The target is an HTH hxlR-type domain-containing protein from a virus.

Target sequence: MTYSNGYRTRRGILNVLLHYHRENTEATNVMILSDLRGRYGMDIKYIGYELRKLAADGMIKRRVYPRERKRDTYSLTDKALNTYKEWII

Starting minibinder sequence: MDLDELLDKLSEEQAYRLFVLDWGLERRLYEKYYESEELSEEEIAKIVSKIVDKIFIELAEQYLEGKITDEDIKALIKEFQ

Folding the sequences together gives this model.
Amino acid sequence: MTYSNGYRTRRGILNVLLHYHRENTEATNVMILSDLRGRYGMDIKYIGYELRKLAADGMIKRRVYPRERKRDTYSLTDKALNTYKEWII
Amino acid sequence: MDLDELLDKLSEEQAYRLFVLDWGLERRLYEKYYESEELSEEEIAKIVSKIVDKIFIELAEQYLEGKITDEDIKALIKEFQ
């Protein structure tokens, strides 16, 4: 039994954001997409839904730049950082 | 049809196009609720998720049924830039 595409995508997003967190950087959706495809070989069809679900679950937060939508970023919350052993790859 | 089934049936290009649209819708909703300062980011994210999931399901179903076109979605994306 393998994990679902949604579950794998969710863990992939968290691990991408952990990478940027360690570099004191927040990630744009383009950065996340690129890393999921290039580093994890993941199906990008699920990324939008899983980002939305992770935010609703309190694991990530989205920073919005009203005039520059390309600058919007995602980052891990304290909740995610405090539970990293549950999702780290 | 639920969200997982719709995602499985959509082509990669269709799903990506809907992702771009949803991403723009999400940011408009975040701007609206964040400026009120009455809700936490998590509370806003839950509201945004509920609204956008419903819109995604409705649009994806119509898209798969041929009731809306790539051009219709592209026009919506432009509206929410």

All structures and outcomes here are computed predictions, untested by experiment.

With the starting design as the reference, is predicted complex formation favoured or disfavoured by the binder edits R27K+K46D?

Result: Strongly disfavoured. In the reference, R27 on helix 2 forms a salt bridge with target D72 and a hydrogen bond to the backbone of target Y65, while K46 on helix 3 bonds to the backbone of target A56. Lysine lacks arginine's branched tip, and aspartate reverses the charge at 46. The variant has no reliable placement on the target, so neither edit can be singled out.

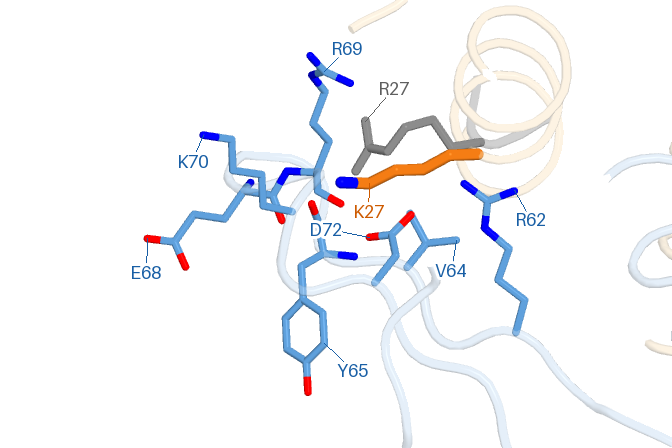
R27K overlaid on the reference pose near target R62, Y65 and D72, with the old side chain gray, the new one orange and target residues blue. Dashes in these pictures mark polar contacts in a single prediction; the text counts only contacts that most of the models share.

How would you characterise the predicted effect of E26K+E41I on binding?

Result: Very unfavourable. E26 on helix 2 forms salt bridges with target R52 and R62, whereas E41 on helix 3 only grazes target K61. No dependable complex emerges. The likelier cause is the positive lysine placed between arginines, though the pairing leaves this unproven.

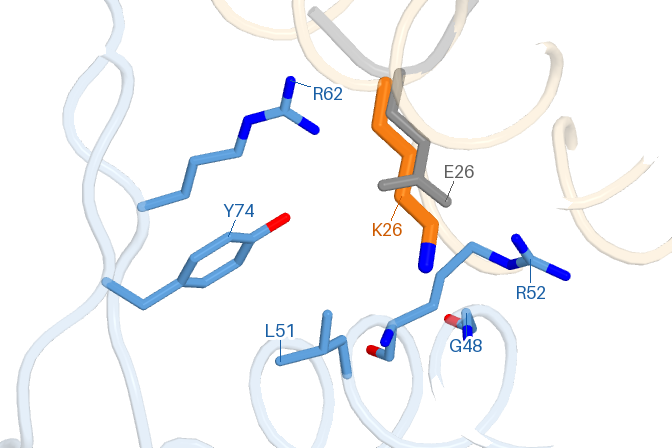
E26K overlaid on the reference pose beside target R52, R62 and Y74.

True or false: L10D+Y16K is predicted to make a weaker binder?

Result: True, modelled binding becomes much weaker. L10, in the loop after helix 1, has a backbone hydrogen bond with target K45, and Y16 on helix 2 lightly brushes target L33. Both edits put charge in place of a largely nonpolar side chain, but the resulting arrangement is too uncertain to show what goes wrong.

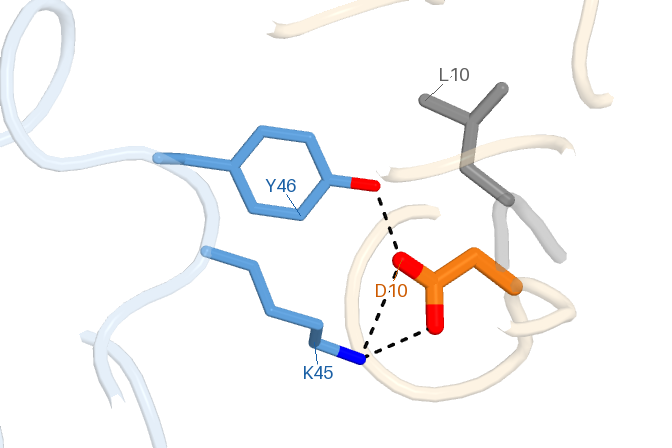
L10D near target K45 and Y46.

Is L10Q+E41L tolerated without loss of predicted affinity?

Result: No, the predicted loss is large, and the binder finds no convincing position. Glutamine could in principle keep the backbone bond to target K45, and E41 has little contact to lose. The old contacts therefore do not explain the result, although L10 may help shape the binder's loop.

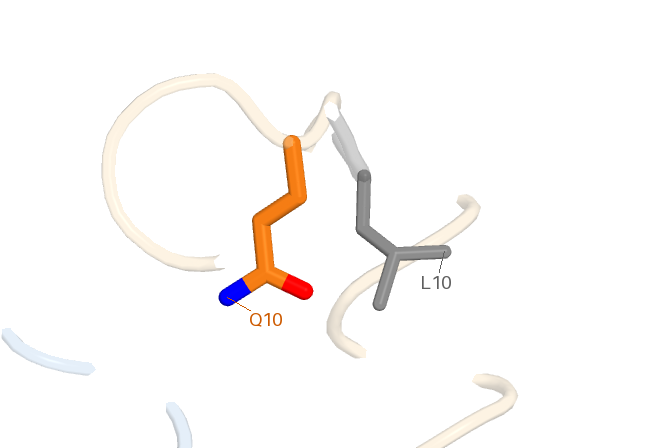
L10Q in the binder, with no target residue close enough to be drawn.

Is modelled complex formation favoured or disfavoured by A45L+K46M?

Result: Heavily disfavoured. These helix 3 neighbours rest against target A55 and A56. Leucine may be too bulky where alanine fits, and the methionine side chain cannot replace lysine's hydrogen bond to the target backbone. Without a trustworthy pose, both explanations remain tentative.

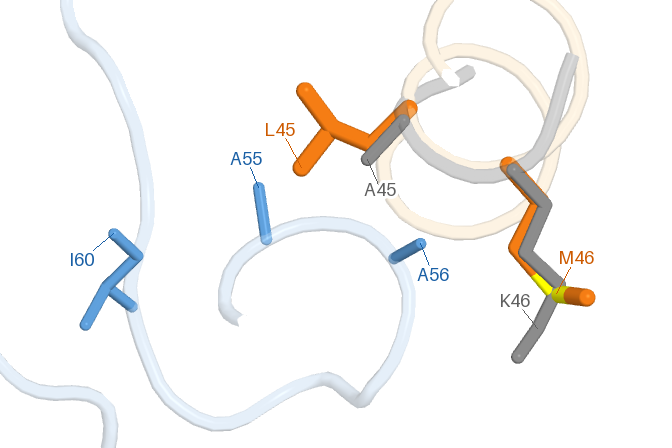
A45L+K46M overlaid on the reference pose near target A55, A56 and I60.

What effect on binding would you predict for V52M?

Result: Unfavourable, as computed binding suffers. On helix 3, methionine lies against target R52 just as valine does. Elsewhere, however, hydrogen bonds from binder D8 to target K45 and from binder K46 to target A56 disappear. The longer side chain may disturb the fit beyond its own position.

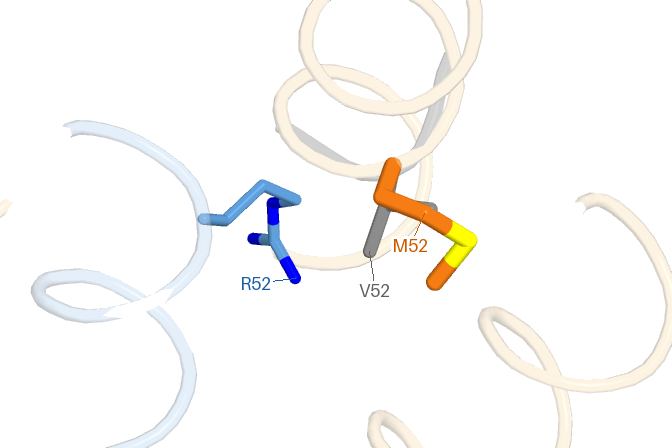
V52M beside target R52.

True or false: A15E+E31W weakens predicted binding?

Result: True, by a wide margin. On helix 2, A15 sits against target K45, but glutamate there merely skims target T2. The binder shifts, and its L7 and D8 lose their backbone bonds with target K45. Tryptophan at 31 keeps the contact with target P66 and adds V64, so extra contact at one end of the helix does not guarantee a better complex.

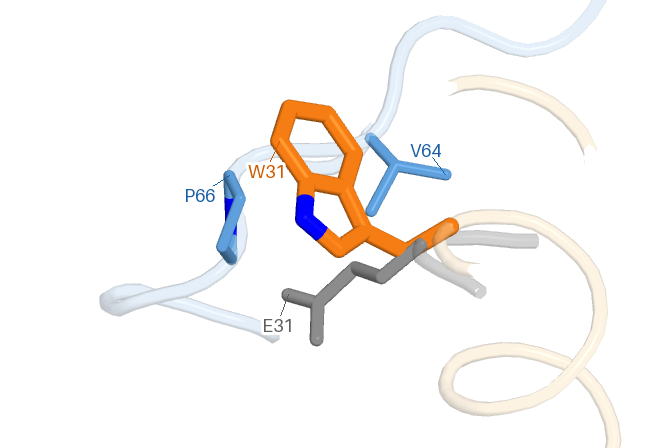
E31W near target V64 and P66.

Can the binder take R27V+K46V without losing modelled affinity?

Result: No, modelled affinity falls sharply. Short, nonpolar valines cannot reproduce R27's salt bridge with target D72 or K46's side-chain bond to target A56, and valine is also a poor helix former. Any of this could matter, but no credible bound structure is available to decide.

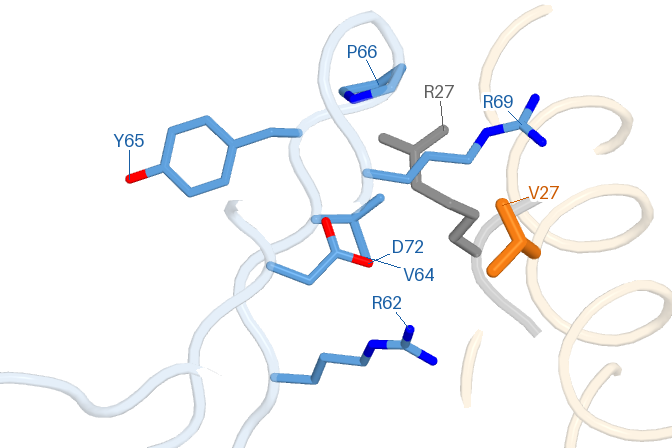
R27V among target R62, V64, R69 and D72.

Do the predictions favour or disfavour complex formation after R27H+V52L?

Result: They disfavour it. Histidine keeps the bond to the backbone of target Y65, but the salt bridge with target D72 becomes a hydrogen bond. Leucine still touches target R52, while binder W23 loses its packing against target R62 and D72. As with V52M, a larger residue at 52 accompanies a loss, though here it is not the only edit.

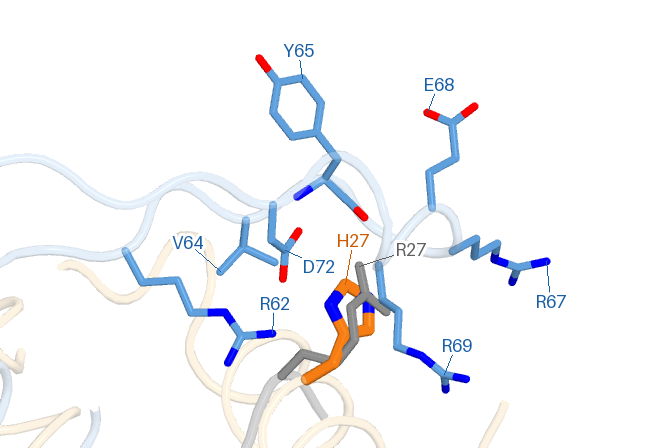
R27H near target Y65, R69 and D72.

How would you describe the effect of L10F+F19I on computed binding?

Result: Strongly unfavourable. Phenylalanine at 10 loses the backbone bond with target K45 and hardly reaches that residue. On helix 2, isoleucine trades F19's contact with target G48 for target I44, K45 and I47. A flat ring may suit the exposed surface at a glycine better than a branched chain does, but the loop edit could equally be responsible.

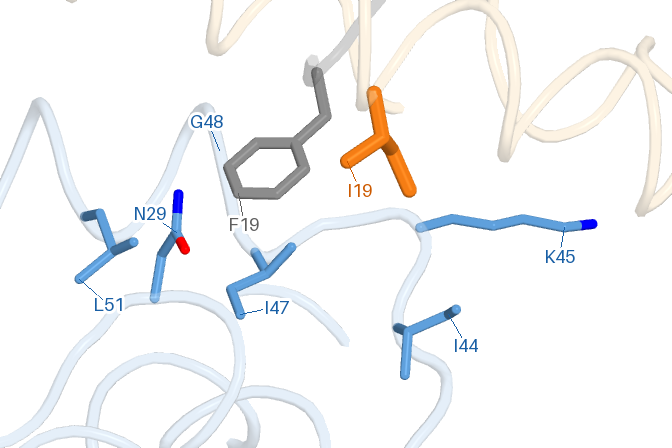
F19I among target I44, K45, I47 and G48.

True or false: A15Q is expected to weaken binding?

Result: True, predicted binding is far weaker. Glutamine gives up alanine's contact with target K45 and instead touches and hydrogen-bonds to target Y46. The binder moves, again breaking the backbone bonds of its L7 and D8 with target K45. This single edit echoes the A15E trial and suggests that position 15 needs a small residue to seat the binder closely.

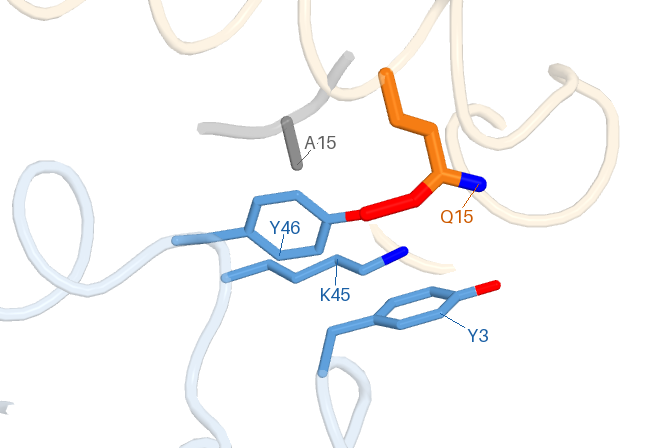
A15Q near target Y3, K45 and Y46.

Is E31I tolerated without loss of predicted affinity?

Result: Yes, predicted affinity even improves, and this variant becomes the reference. Glutamate at 31 touches target P66 without forming a salt bridge. Isoleucine covers both V64 and P66 of the target, probably a better chemical match for this nonpolar patch of loop.

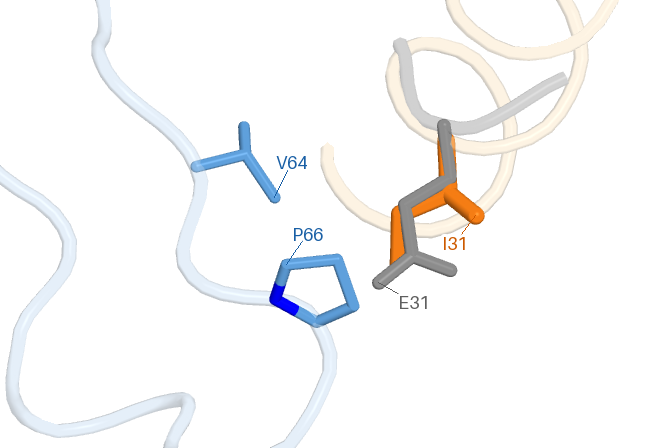
E31I beside target V64 and P66.

Is computed complex formation favoured or disfavoured by D22I+R27Y?

Result: Greatly disfavoured. These helix 2 edits remove the charges that pair D22 with target R52 and R27 with target D72. The variant cannot be placed with any certainty. Losing an acid beside target R52 is a plausible cost, but it cannot be separated from adding a bulky tyrosine.

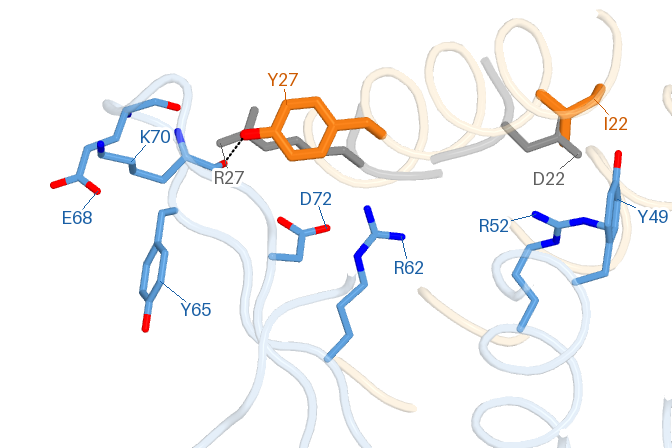
D22I+R27Y near target R52, R62, Y65 and D72.

How would you characterise the modelled effect of E26Q on binding?

Result: Neutral, with predicted binding about the same, so the reference keeps E26. Glutamine gives up the salt bridges with target R52 and R62, but hydrogen-bonds to R62 and the backbone of target G48. The pose shifts, with binder F19 taking over contacts to target Y46 and Y49 from L7. These replacements may offset the lost charge.

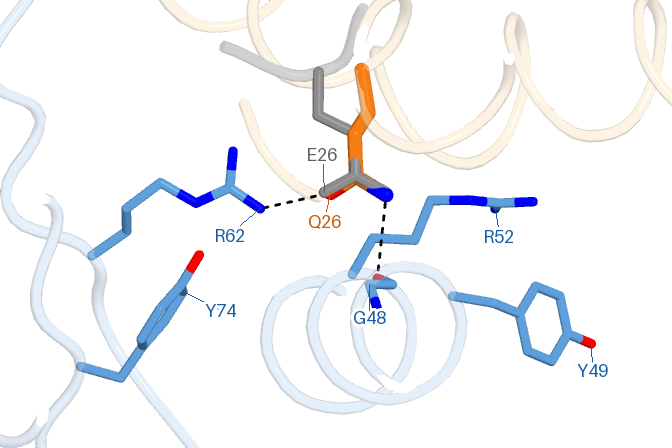
E26Q among target G48, R52 and R62.

True or false: R27G+K46Y makes a weaker binder in the predictions?

Result: False, it is predicted to bind more strongly, and both edits join the reference. Glycine gives up arginine's salt bridge and hydrogen bonds, leaving only faint contact with the target. Tyrosine still rests on target A56, without lysine's hydrogen bond.

The gains lie elsewhere: binder E12 pairs with target R37, Y16 meets target L33, and F19 meets target N29. Removing arginine from beside the positive target R62 may let helix 2 settle better. However, the earlier pairs that removed this charge fared worse, and neither edit is tested alone.

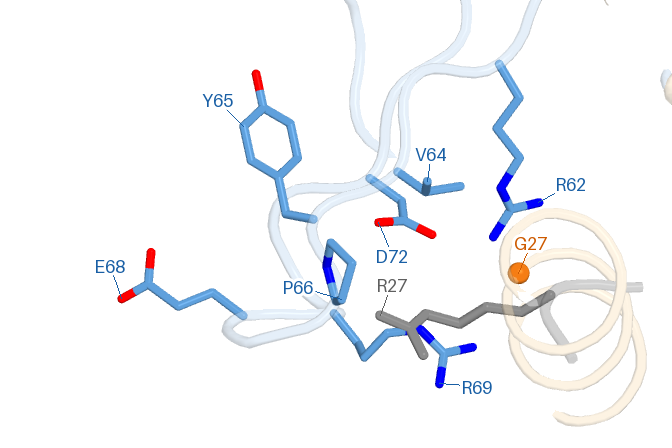
R27G near target R62, V64, R69 and D72.

Is E26S+S49T tolerated with computed affinity intact?

Result: No, computed affinity drops steeply. Serine at 26 hydrogen-bonds to target R62 but loses the salt bridges and the packing against target R52. On helix 3, threonine keeps S49's contacts with target R52 but loses target A56. Since glutamine was tolerated at 26, serine may simply be too short, although threonine could share the blame.

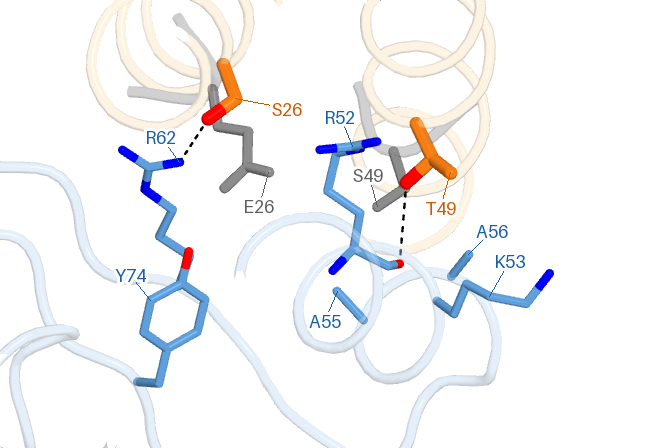
E26S+S49T near target R52, A56, R62 and Y74.

Does Y30M favour or disfavour predicted complex formation?

Result: It strongly disfavours it, leaving no well-defined complex. Y30 on helix 2 lies across target R62 and V64. Its broad ring probably covers the arginine and valine in a way that a narrow, flexible methionine cannot, so nonpolar character alone seems insufficient.

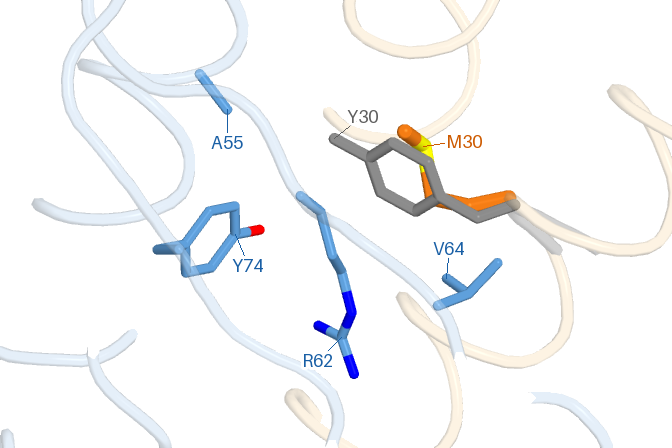
Y30M overlaid on the reference pose near target R62, V64 and Y74.

What is the expected effect of L7I+I31L on binding?

Result: Favourable, as predicted binding improves, and both edits enter the reference. On helix 1, L7 touches target Y46, whereas isoleucine also reaches target K45 and Y49. Binder D4 gains a backbone bond with target Y46. At 31, leucine keeps target V64 and P66 but lets go of R69. A closer fit of helix 1 may explain the gain, though neither edit is isolated.

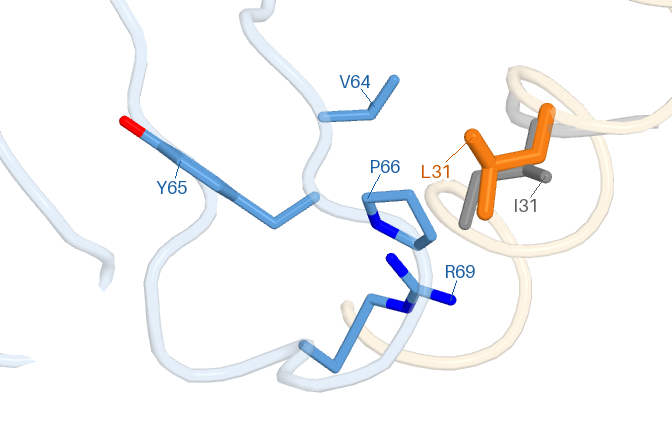
I31L beside target V64, P66 and R69.

True or false: D4L+D22P weakens modelled binding?

Result: True, severely, and the reference stands. D4 has the backbone bond with target Y46, and D22 forms a salt bridge with target R52. Proline removes that bridge and probably distorts helix 2, making it the likelier cause. The variant's position is too doubtful to reveal what leucine contributes.

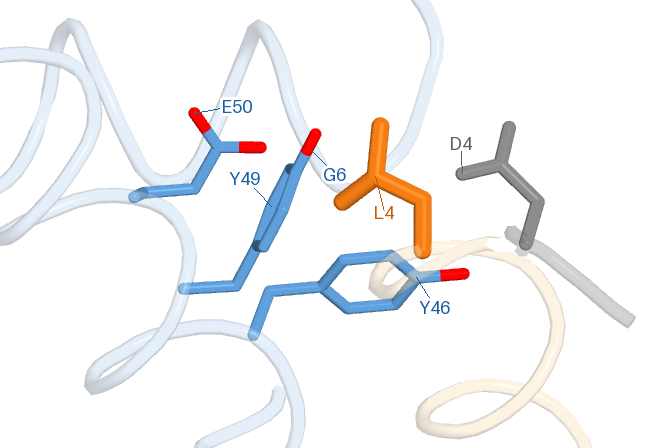
D4L overlaid on the reference pose near target Y46, Y49 and E50.

The best design overall carries L7I+R27G+E31L+K46Y, with position 31 reached by way of isoleucine. It is predicted to bind far better than the starting design, and its interface is modelled with confidence.

Final sequence: MDLDELIDKLSEEQAYRLFVLDWGLEGRLYLKYYESEELSEEEIAYIVSKIVDKIFIELAEQYLEGKITDEDIKALIKEFQ

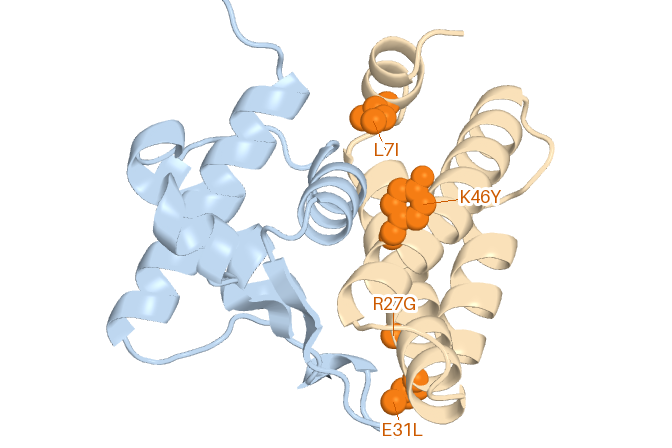
The whole final complex, with the target pale blue, the binder pale orange and the side chains that differ from the start as orange spheres.

Against this target, the predictions favour a binder whose helix 2 combines aromatic packing with polar partners for arginine. F19 covers target G48 and its nonpolar neighbours, W23 sits among target N29, R62, R69 and Y74, and Y30 lies on target R62 and V64. Of these rings, only Y30 is tested alone, and W23 is never edited. Binder D22, E26 and D53 surround target R52 with negative charge, and E26 also reaches target R62. A long polar side chain appears sufficient at 26, since glutamine does about as well.

At the edges, the predictions favour branched nonpolar residues: isoleucine at binder 7 against target K45, Y46 and Y49, and leucine or isoleucine at binder 31 against target V64 and P66. They favour keeping alanine at binder 15 and valine at 52, and less certainly the small A45 and S49. Glycine at binder 27 and tyrosine at 46 are supported only as a pair.

The predictions argue against enlarging binder positions 15 or 52 and against exchanging the ring at 30 for a flexible chain. On the weaker evidence of paired edits, they also discourage replacing L10, putting lysine or serine at 26, and swapping the acid at 22 for isoleucine or proline.